Interviewer: The target is bacterial isopentenyl-diphosphate Delta-isomerase: MDEVILVDAADNAVGAAEKHAAHAAGLLHRAFSVIVLDSAGRMLLQQRARHKYHSGGLWSNTCCSHPRPGEGTEAAAHRRLVEEMGFDCALERVHGFVYRAEVGNDLIEHEYDHVFVGRCDALPRCDPLEVEAWRWIDPHSLMRLVARRPDLFTYWFRRCLVERPQLLAPGTGPG

The starting minibinder is: MSKKEKRILARLKFLKMVLEGYLNGLSAKYALFLISEALEGILNDLSDDEDEDFEEFDDDLEVRR

Modelled complex:
Amino acid sequence: MDEVILVDAADNAVGAAEKHAAHAAGLLHRAFSVIVLDSAGRMLLQQRARHKYHSGGLWSNTCCSHPRPGEGTEAAAHRRLVEEMGFDCALERVHGFVYRAEVGNDLIEHEYDHVFVGRCDALPRCDPLEVEAWRWIDPHSLMRLVARRPDLFTYWFRRCLVERPQLLAPGTGPG
Amino acid sequence: MSKKEKRILARLKFLKMVLEGYLNGLSAKYALFLISEALEGILNDLSDDEDEDFEEFDDDLEVRR
Repeated sequence: MDEVILVDAADNAVGAAEKHAAHAAGLLHRAFSVIVLDSAGRMLLQQRARHKYHSGGLWSNTCCSHPRPGEGTEAAAHRRLVEEMGFDCALERVHGFVYRAEVGNDLIEHEYDHVFVGRCDALPRCDPLEVEAWRWIDPHSLMRLVARRPDLFTYWFRRCLVERPQLLAPGTGPG
Repeated sequence: MSKKEKRILARLKFLKMVLEGYLNGLSAKYALFLISEALEGILNDLSDDEDEDFEEFDDDLEVRR
């Protein structure tokens, strides 16, 4: 729970560290992002709980977290989707990227982020300790909103959208 | 730093991210769209007509709990 998997740039496990310590030192660690799309192509967003020690109150993709040491990344994605959003669905890993960003409170996100896409028409039942609010949003409105008010969205979500805009329509394939 | 200045800084940082994305393969169509929207936001915040803080988009985003 409190540890993350440290990795090199090729996503080879090289150790473990306590989560807060990894963020304080900017250590590269494994993470995942889940993006759920409904049958209309809208994306499910979450607003992070306001008391979280970094990025609280910001909007993000459906679910983000870290596998525990020894946990498979897809299994962790399913576990956290259920824990945070109260539902599950089939997930497909579609992308991976490394980013580094200062996220406030002297913390650094330095992650190898595995991106998973799911398709379902879920009605979220969120854990209020983790999630403040949720909504479905169409891709065009989302991209406009992110560009107009990037300050309302997490860094990793902004990065993911810029790195792979095709994630808003994953069935169309990358160019 | 004021709220307006923080918003402008966030948009400038986002513009840098989009430009880096373009150099790494993001299509010109998406890059120009994102750049145009971010620039419009900066221009709106610098307008003489913006004397009060705009409420967040929560009215346009239907918030669920």

Designer: All the structures and binding outcomes here are computed predictions, not measurements.

Interviewer: Tell me what mutating the binder's Asn44 to Glu does to predicted affinity for the target.

Designer: Raises it. Asn44, in the binder's second helix, only grazes target Arg148, whereas Glu forms a salt bridge with it. Replacing a neutral amide with a negative charge beside that arginine probably explains the gain. This candidate becomes the baseline.

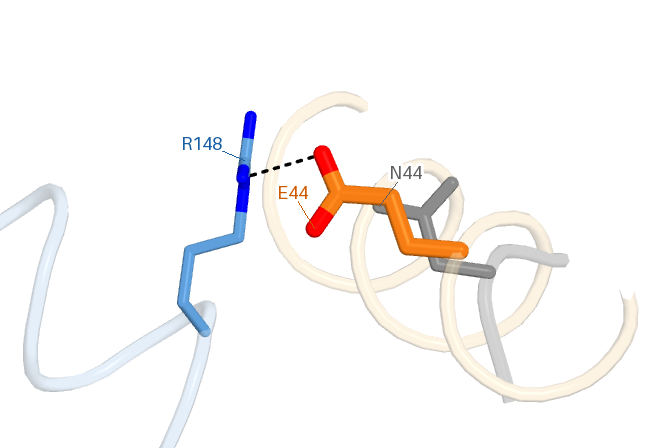
Binder Asn44 to Glu, with the old side chain gray, the new one orange and target Arg148 blue. These views use one predicted model apiece and draw its polar contacts as dashes; the text follows the consensus of the predictions, so the two can differ.

Interviewer: Is the binder predicted to bind better with Arg11 to Lys and Leu61 to Tyr?

Designer: No, about the same. In the first helix, Lys11 keeps the hydrogen bond to target Arg148's backbone and the packing on Pro150, while avoiding the like charge of Arg149. Loop residue Leu61 hardly reaches the target, but Tyr rests on its Arg135, Ile137 and Ser141 and hydrogen-bonds to Asp138 and Ser141. These contacts bring no clear benefit, so neither mutation is kept.

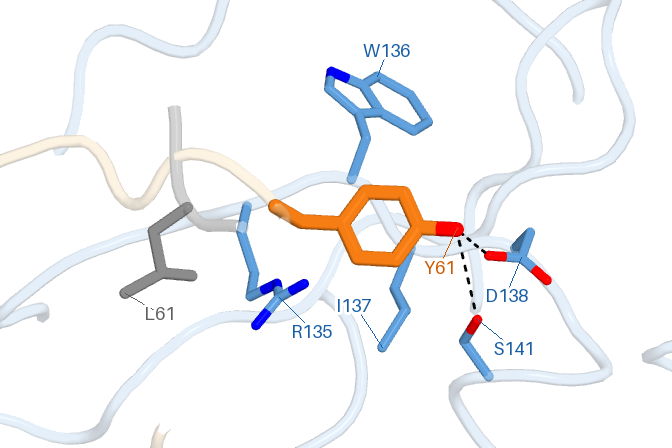
Leu61 to Tyr near target Arg135, Ile137, Asp138 and Ser141, with the old binder overlaid on the new pose.

Interviewer: Does pairing Leu34 to Tyr with Leu61 to Tyr weaken or strengthen the modelled association?

Designer: Strengthens it. Leu34, in the second helix, packs only against target Met143. Tyr also reaches Val146 and Val162 and hydrogen-bonds to the backbone of Leu161. A ring tipped with a hydroxyl seems to suit this hydrophobic patch with an accessible backbone. Binder Tyr61 makes no lasting contact here, though the pairing leaves the credit uncertain. Both join Glu44 in the baseline.

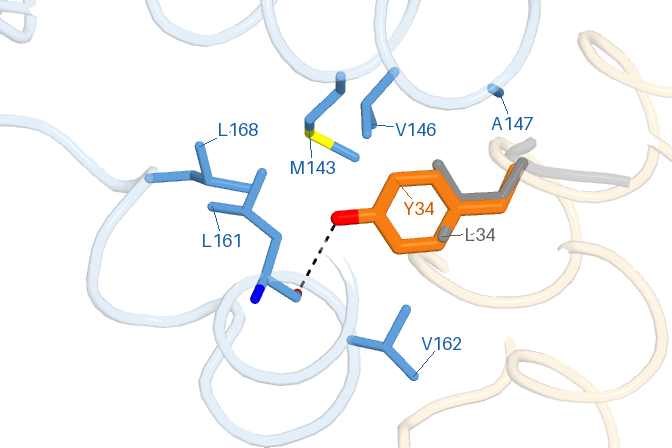
Leu34 to Tyr among target Met143, Val146, Leu161 and Val162.

Interviewer: Identify the impact of Glu40 to Lys and Asp60 to Gln on binding strength.

Designer: Predicted strength is essentially unaffected. Position 40, in the second helix, leans on target Arg148 with either charge, suggesting that charge matters little there. Position 60, in the third helix, has no stable contact either way. The baseline stands.

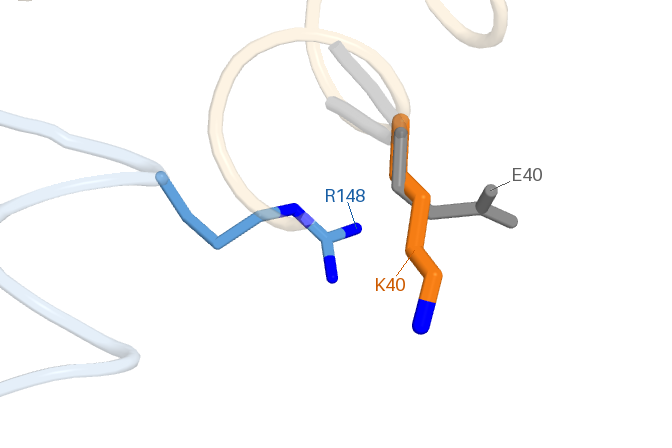
Glu40 to Lys beside target Arg148.

Interviewer: What do Arg11 to Lys and Val63 to Asn do to predicted affinity?

Designer: They leave it about unchanged. Lys11 retains the contacts with target Arg148 and Pro150, while loop position 63 loses a faint touch on target Arg135. Like-charge crowding at target Arg149 eases, but binder Tyr34 lets go of target Val146 and Leu161, so the effects may offset each other. Neither is kept.

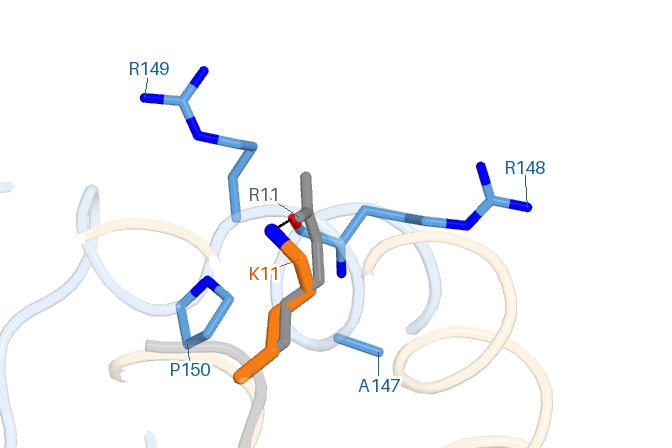
Arg11 to Lys beside target Arg148, Arg149 and Pro150.

Interviewer: Is binding expected to be better with Val63 to Asn alone?

Designer: No, about the same. Valine only brushes target Arg135 and asparagine finds no steady partner, so there is apparently little to lose. Val63 stays.

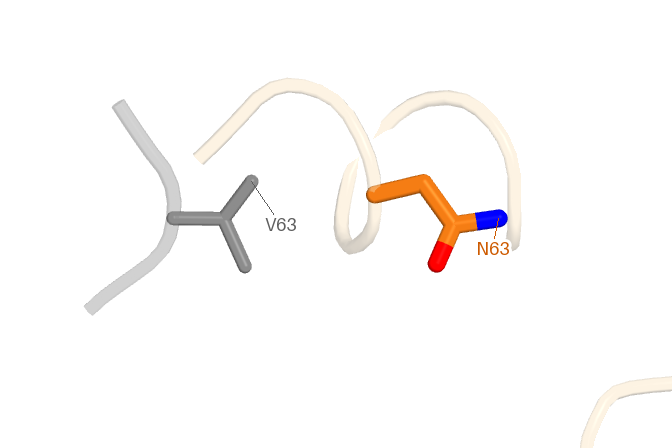
Val63 to Asn, with the old binder overlaid on the new pose and no target residue close enough to draw.

Interviewer: Do Arg7 to His and Glu37 to Gln weaken or strengthen the predicted association?

Designer: They do neither. His7, in the first helix, replaces a like-charge encounter with target Arg149 by a hydrogen bond. Gln37, in the second, gives up salt bridges to target Arg144 and Arg148 but still packs on the former and hydrogen-bonds to the latter. A gain may be balancing a loss. The baseline is unchanged.

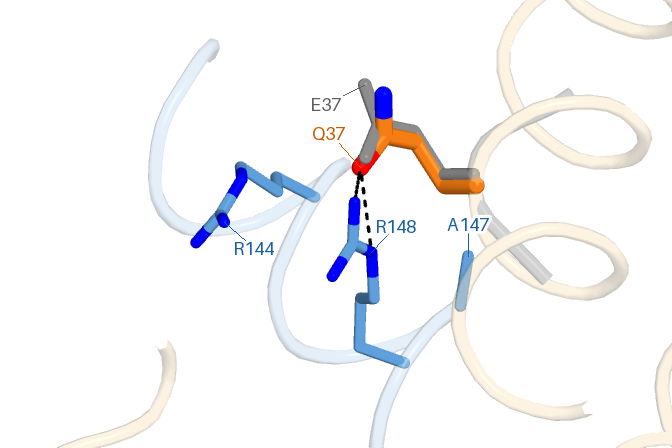
Glu37 to Gln near target Arg144, Ala147 and Arg148.

Interviewer: How do Glu37 to Ala and Ala38 to Asn affect binding strength?

Designer: Predicted strength decreases. Ala37 is short and uncharged, and the bridges to target Arg144 and Arg148 vanish. Its neighbour Asn38 gains packing and a hydrogen bond to target Ala147's backbone, and binder Glu40 now bridges to Arg148, but binder Tyr34 loses target Val146. Losing the long polar side chain at 37 is a plausible cause, although Asn38 could contribute. Both are dropped.

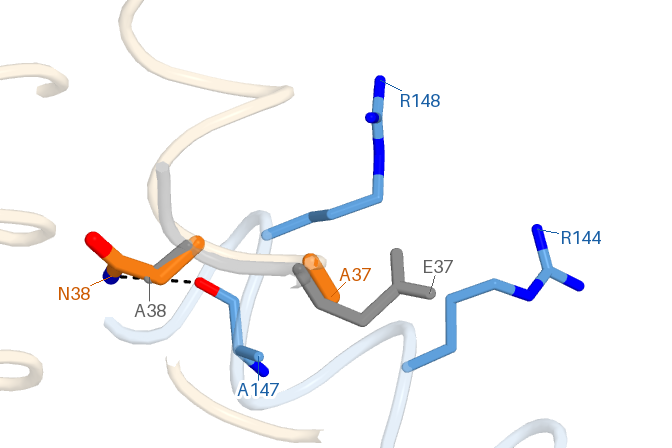
Glu37 to Ala and Ala38 to Asn near target Arg144, Ala147 and Arg148.

Interviewer: Tell me what Phe57 to Leu does to computed affinity.

Designer: Leaves it much as it is. Phe57, in the third helix, skims target Arg135, while Leu settles against Trp59, Arg135 and Leu145. The contacts don't explain why the added packing brings no gain. Phe57 stays.

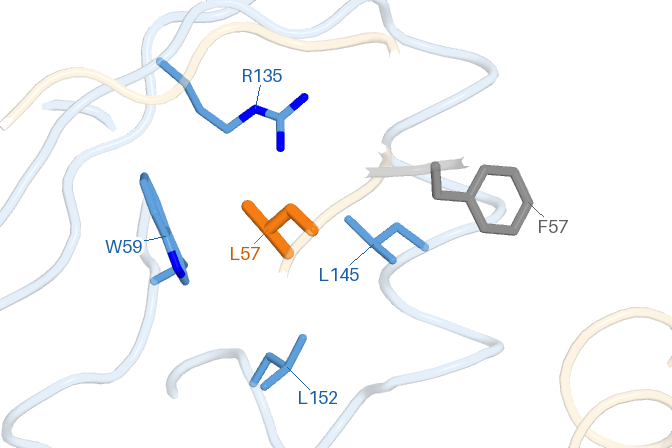
Phe57 to Leu near target Trp59, Arg135 and Leu145, with the old binder overlaid on the new pose.

Interviewer: Is the binder predicted to bind better with Leu26 to Met?

Designer: No, about the same. Leu26, in the loop between the first two helices, lies against target Val162 and Pro165. Met keeps only Val162, and binder Tyr34 loses contact with target Val146, Leu161 and Val162. A flexible hydrophobic replacement seems tolerated despite those losses, but it isn't adopted.

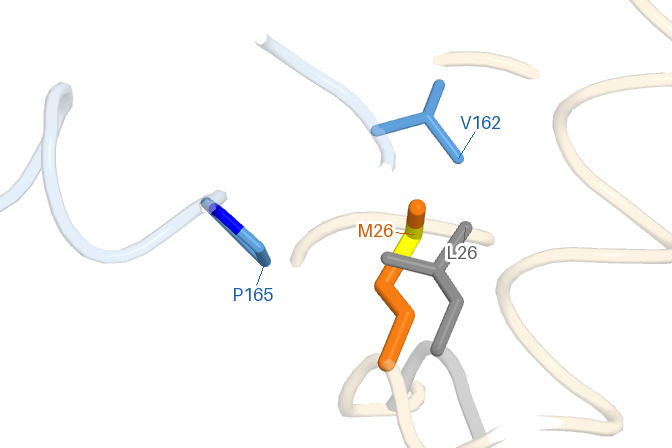
Leu26 to Met beside target Val162 and Pro165.

Interviewer: Do Asp53 to Phe and Tyr61 to Trp weaken or strengthen the modelled association?

Designer: Neither. Position 53, in the third helix, has no firm contact before or after. Unlike Tyr61, Trp lies on target Trp59, Arg135 and Leu145, so covering that patch again appears to earn little. The baseline holds.

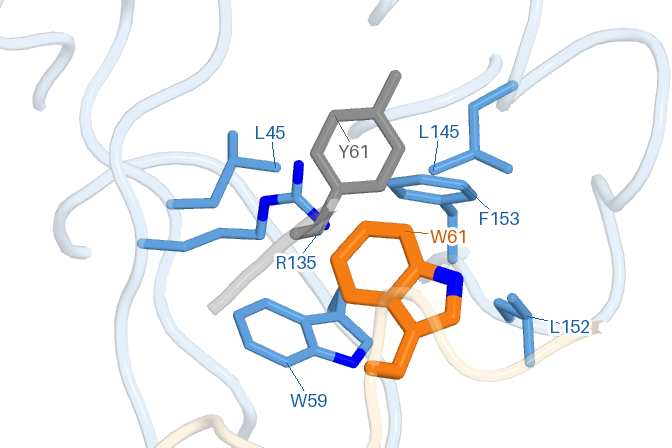
Tyr61 to Trp near target Trp59, Arg135 and Leu145, with the old binder overlaid on the new pose.

Interviewer: Identify the impact of Phe54 to Val on binding strength.

Designer: Computed strength is about the same. This third-helix ring makes only glancing contact with target Arg149, and the smaller valine makes none that lasts. The ring seems dispensable for binding, but with no gain the mutation is set aside.

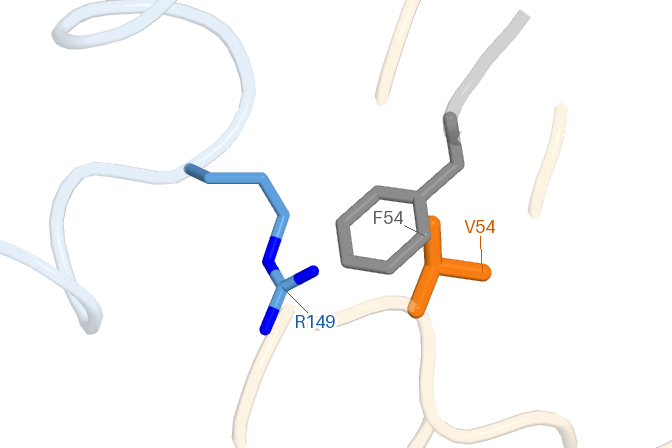
Phe54 to Val near target Arg149, with the old binder overlaid on the new pose.

Interviewer: What do Leu26 to Phe and Tyr61 to Glu do to predicted affinity?

Designer: They lower it. Phe26 leaves target Val162 and Pro165 for Glu163, while position 61 remains disengaged. Binder Val18, Ser27 and Tyr30 pick up contacts, but Met17 loses target Val162, and Tyr34 loses target Val146 and Leu161. The rigid ring may unsettle this hydrophobic region, though an effect of Glu61 can't be excluded. Neither is kept.

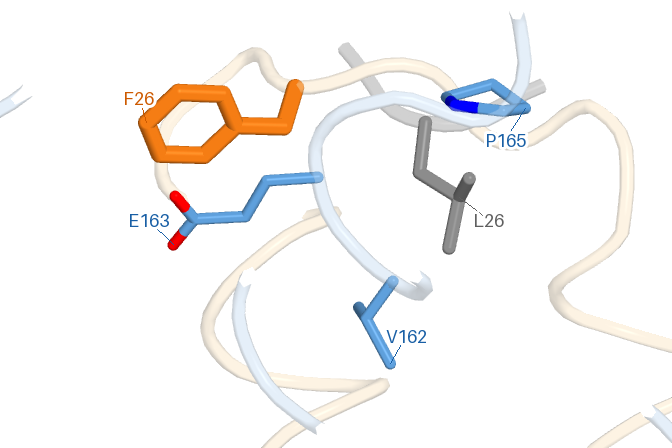
Leu26 to Phe near target Val162, Glu163 and Pro165.

Interviewer: Is binding expected to improve with Leu26 to Met and Tyr34 to Trp?

Designer: No, it stays about the same. Met26 again loses target Pro165. Trp34 spreads further, onto target Ala147, Pro165 and Leu168, and hydrogen-bonds to the backbone of Met143 instead of Leu161. Meanwhile binder Phe14 loses target Arg158 and Val162, so packing may simply be redistributed. Leu26 and Tyr34 remain.

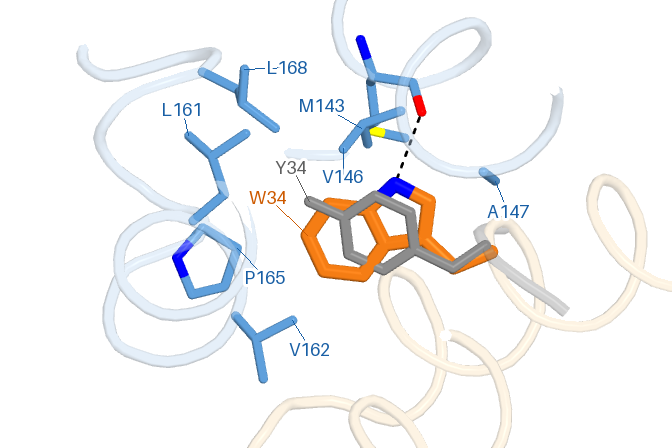
Tyr34 to Trp among target Met143, Val146, Ala147, Leu161, Val162, Pro165 and Leu168.

Interviewer: Does Asp58 to Glu weaken or strengthen the computed association?

Designer: It does neither. This lengthens a third-helix side chain while preserving its charge, and neither version engages the target consistently. Asp58 stays.

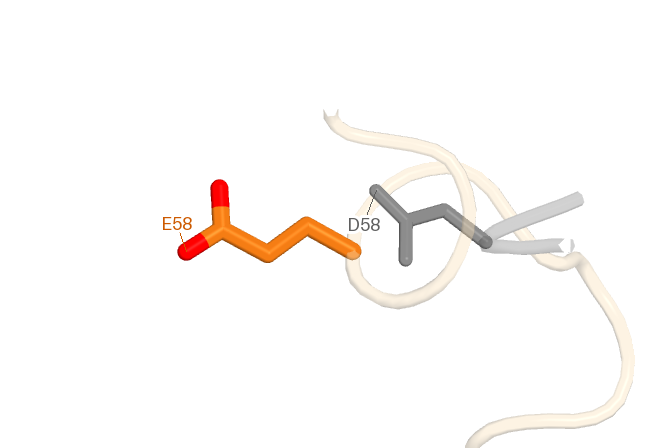
Asp58 to Glu, with the old binder overlaid on the new pose and no target residue close enough to draw.

Interviewer: What is the impact of Phe54 to Gln and Phe57 to Tyr on binding strength?

Designer: Predicted strength hardly changes. These more polar third-helix residues lose the light touches on target Arg149 and Arg135. Binder Tyr30 gains target Leu168, while Tyr34 loses target Val146, Leu161 and Val162. The contacts don't show why those losses are tolerated. The baseline stands.

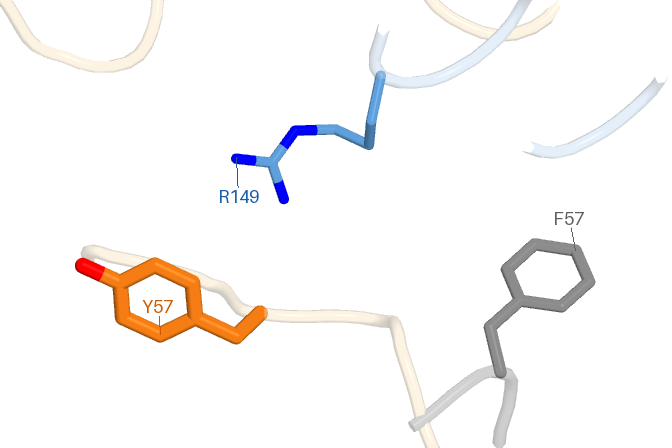
Phe57 to Tyr with target Arg149, the old binder overlaid on the new pose.

Interviewer: Tell me what Phe57 to Leu and Tyr61 to Phe do to modelled affinity.

Designer: They leave it roughly unchanged. Neither new side chain settles on the target, so the earlier packing of Leu57 looks unreliable. Binder Tyr34 loses target Val146 without evident cost. Neither mutation is carried forward.

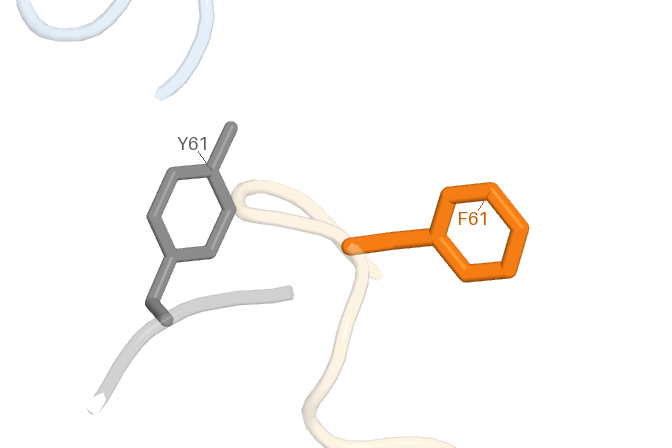
Tyr61 to Phe, with the old binder overlaid on the new pose and no target residue close enough to draw.

Interviewer: Is the binder predicted to bind better with Arg11 to Glu and Phe14 to Val?

Designer: No, far worse. In the baseline's first helix, Arg11 hydrogen-bonds to target Arg148's backbone, and Phe14 nestles among target Val146, Ala147, Pro150, Arg158 and Val162. This candidate can't be placed reliably on the target, so its contacts are unknown. Valine may be too small to fill the ring's space, and glutamate's side chain can't donate that hydrogen bond. Either mutation or both could be responsible, and both are discarded.

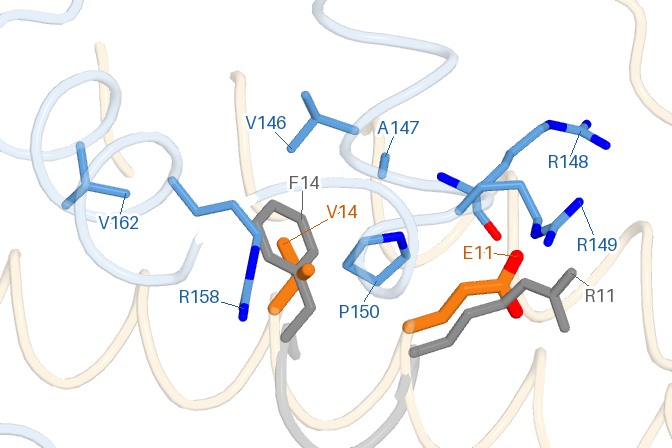
Arg11 to Glu and Phe14 to Val with target Val146, Arg148, Pro150, Arg158 and Val162.

Interviewer: Do Phe33 to Trp and Asp53 to Asn weaken or strengthen the predicted association?

Designer: They weaken it. Phe33, in the second helix, sits against target His140, Met143 and Arg144. Trp trades Arg144 for Pro174, while binder position 53 still has no steady partner. New contacts from binder Lys29 to target Gly175 and binder Arg65 to target Ala133 apparently don't compensate. The larger ring may fit less well, though its effect isn't isolated. The baseline stays.

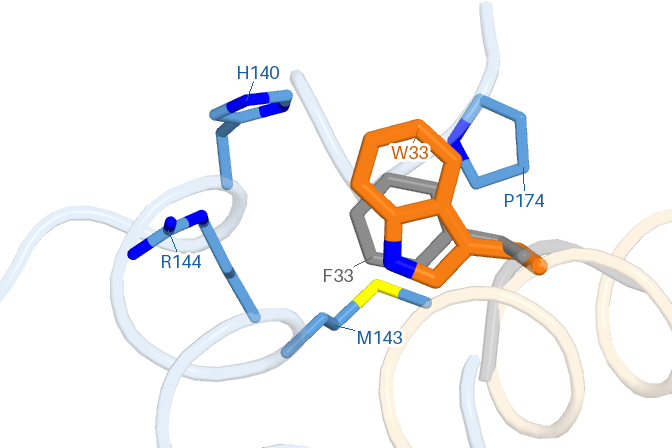
Phe33 to Trp near target His140, Met143, Arg144 and Pro174.

Interviewer: Which design comes out best?

Designer: The one carrying Leu34 to Tyr, Asn44 to Glu and Leu61 to Tyr. It is predicted to bind better than the start, with a confidently modelled interface. Its sequence is: MSKKEKRILARLKFLKMVLEGYLNGLSAKYALFYISEALEGILEDLSDDEDEDFEEFDDDYEVRR

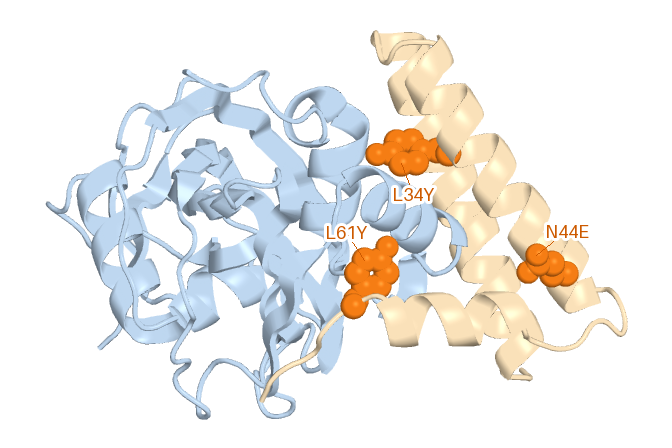
The final complex, with the target pale blue, the binder pale orange and the changed side chains Tyr34, Glu44 and Tyr61 as orange spheres.

Interviewer: What does this target want from a binder?

Designer: The predictions favor hydrophobic packing around target Met143, Val146, Val162 and Pro165, supplied by binder Phe14, Met17, Leu26, Tyr30, Phe33 and Tyr34. Position 34 appears suited to an aromatic side chain that can donate a hydrogen bond.

Opposite target Arg144 and Arg148, they favor glutamate at binder position 44, the only gain traced to a single mutation, and a long polar residue at 37. At binder position 11, either Arg or Lys reaches the target's backbone.

They argue against shrinking Phe14 while making position 11 acidic, and against Ala37 with Asn38. Phe26 and Trp33 also deserve caution, though each appears only alongside another mutation. Extra contacts from the binder's third helix and tail bring no clear predicted benefit, so the first two helices and their connecting loop appear to carry the interface.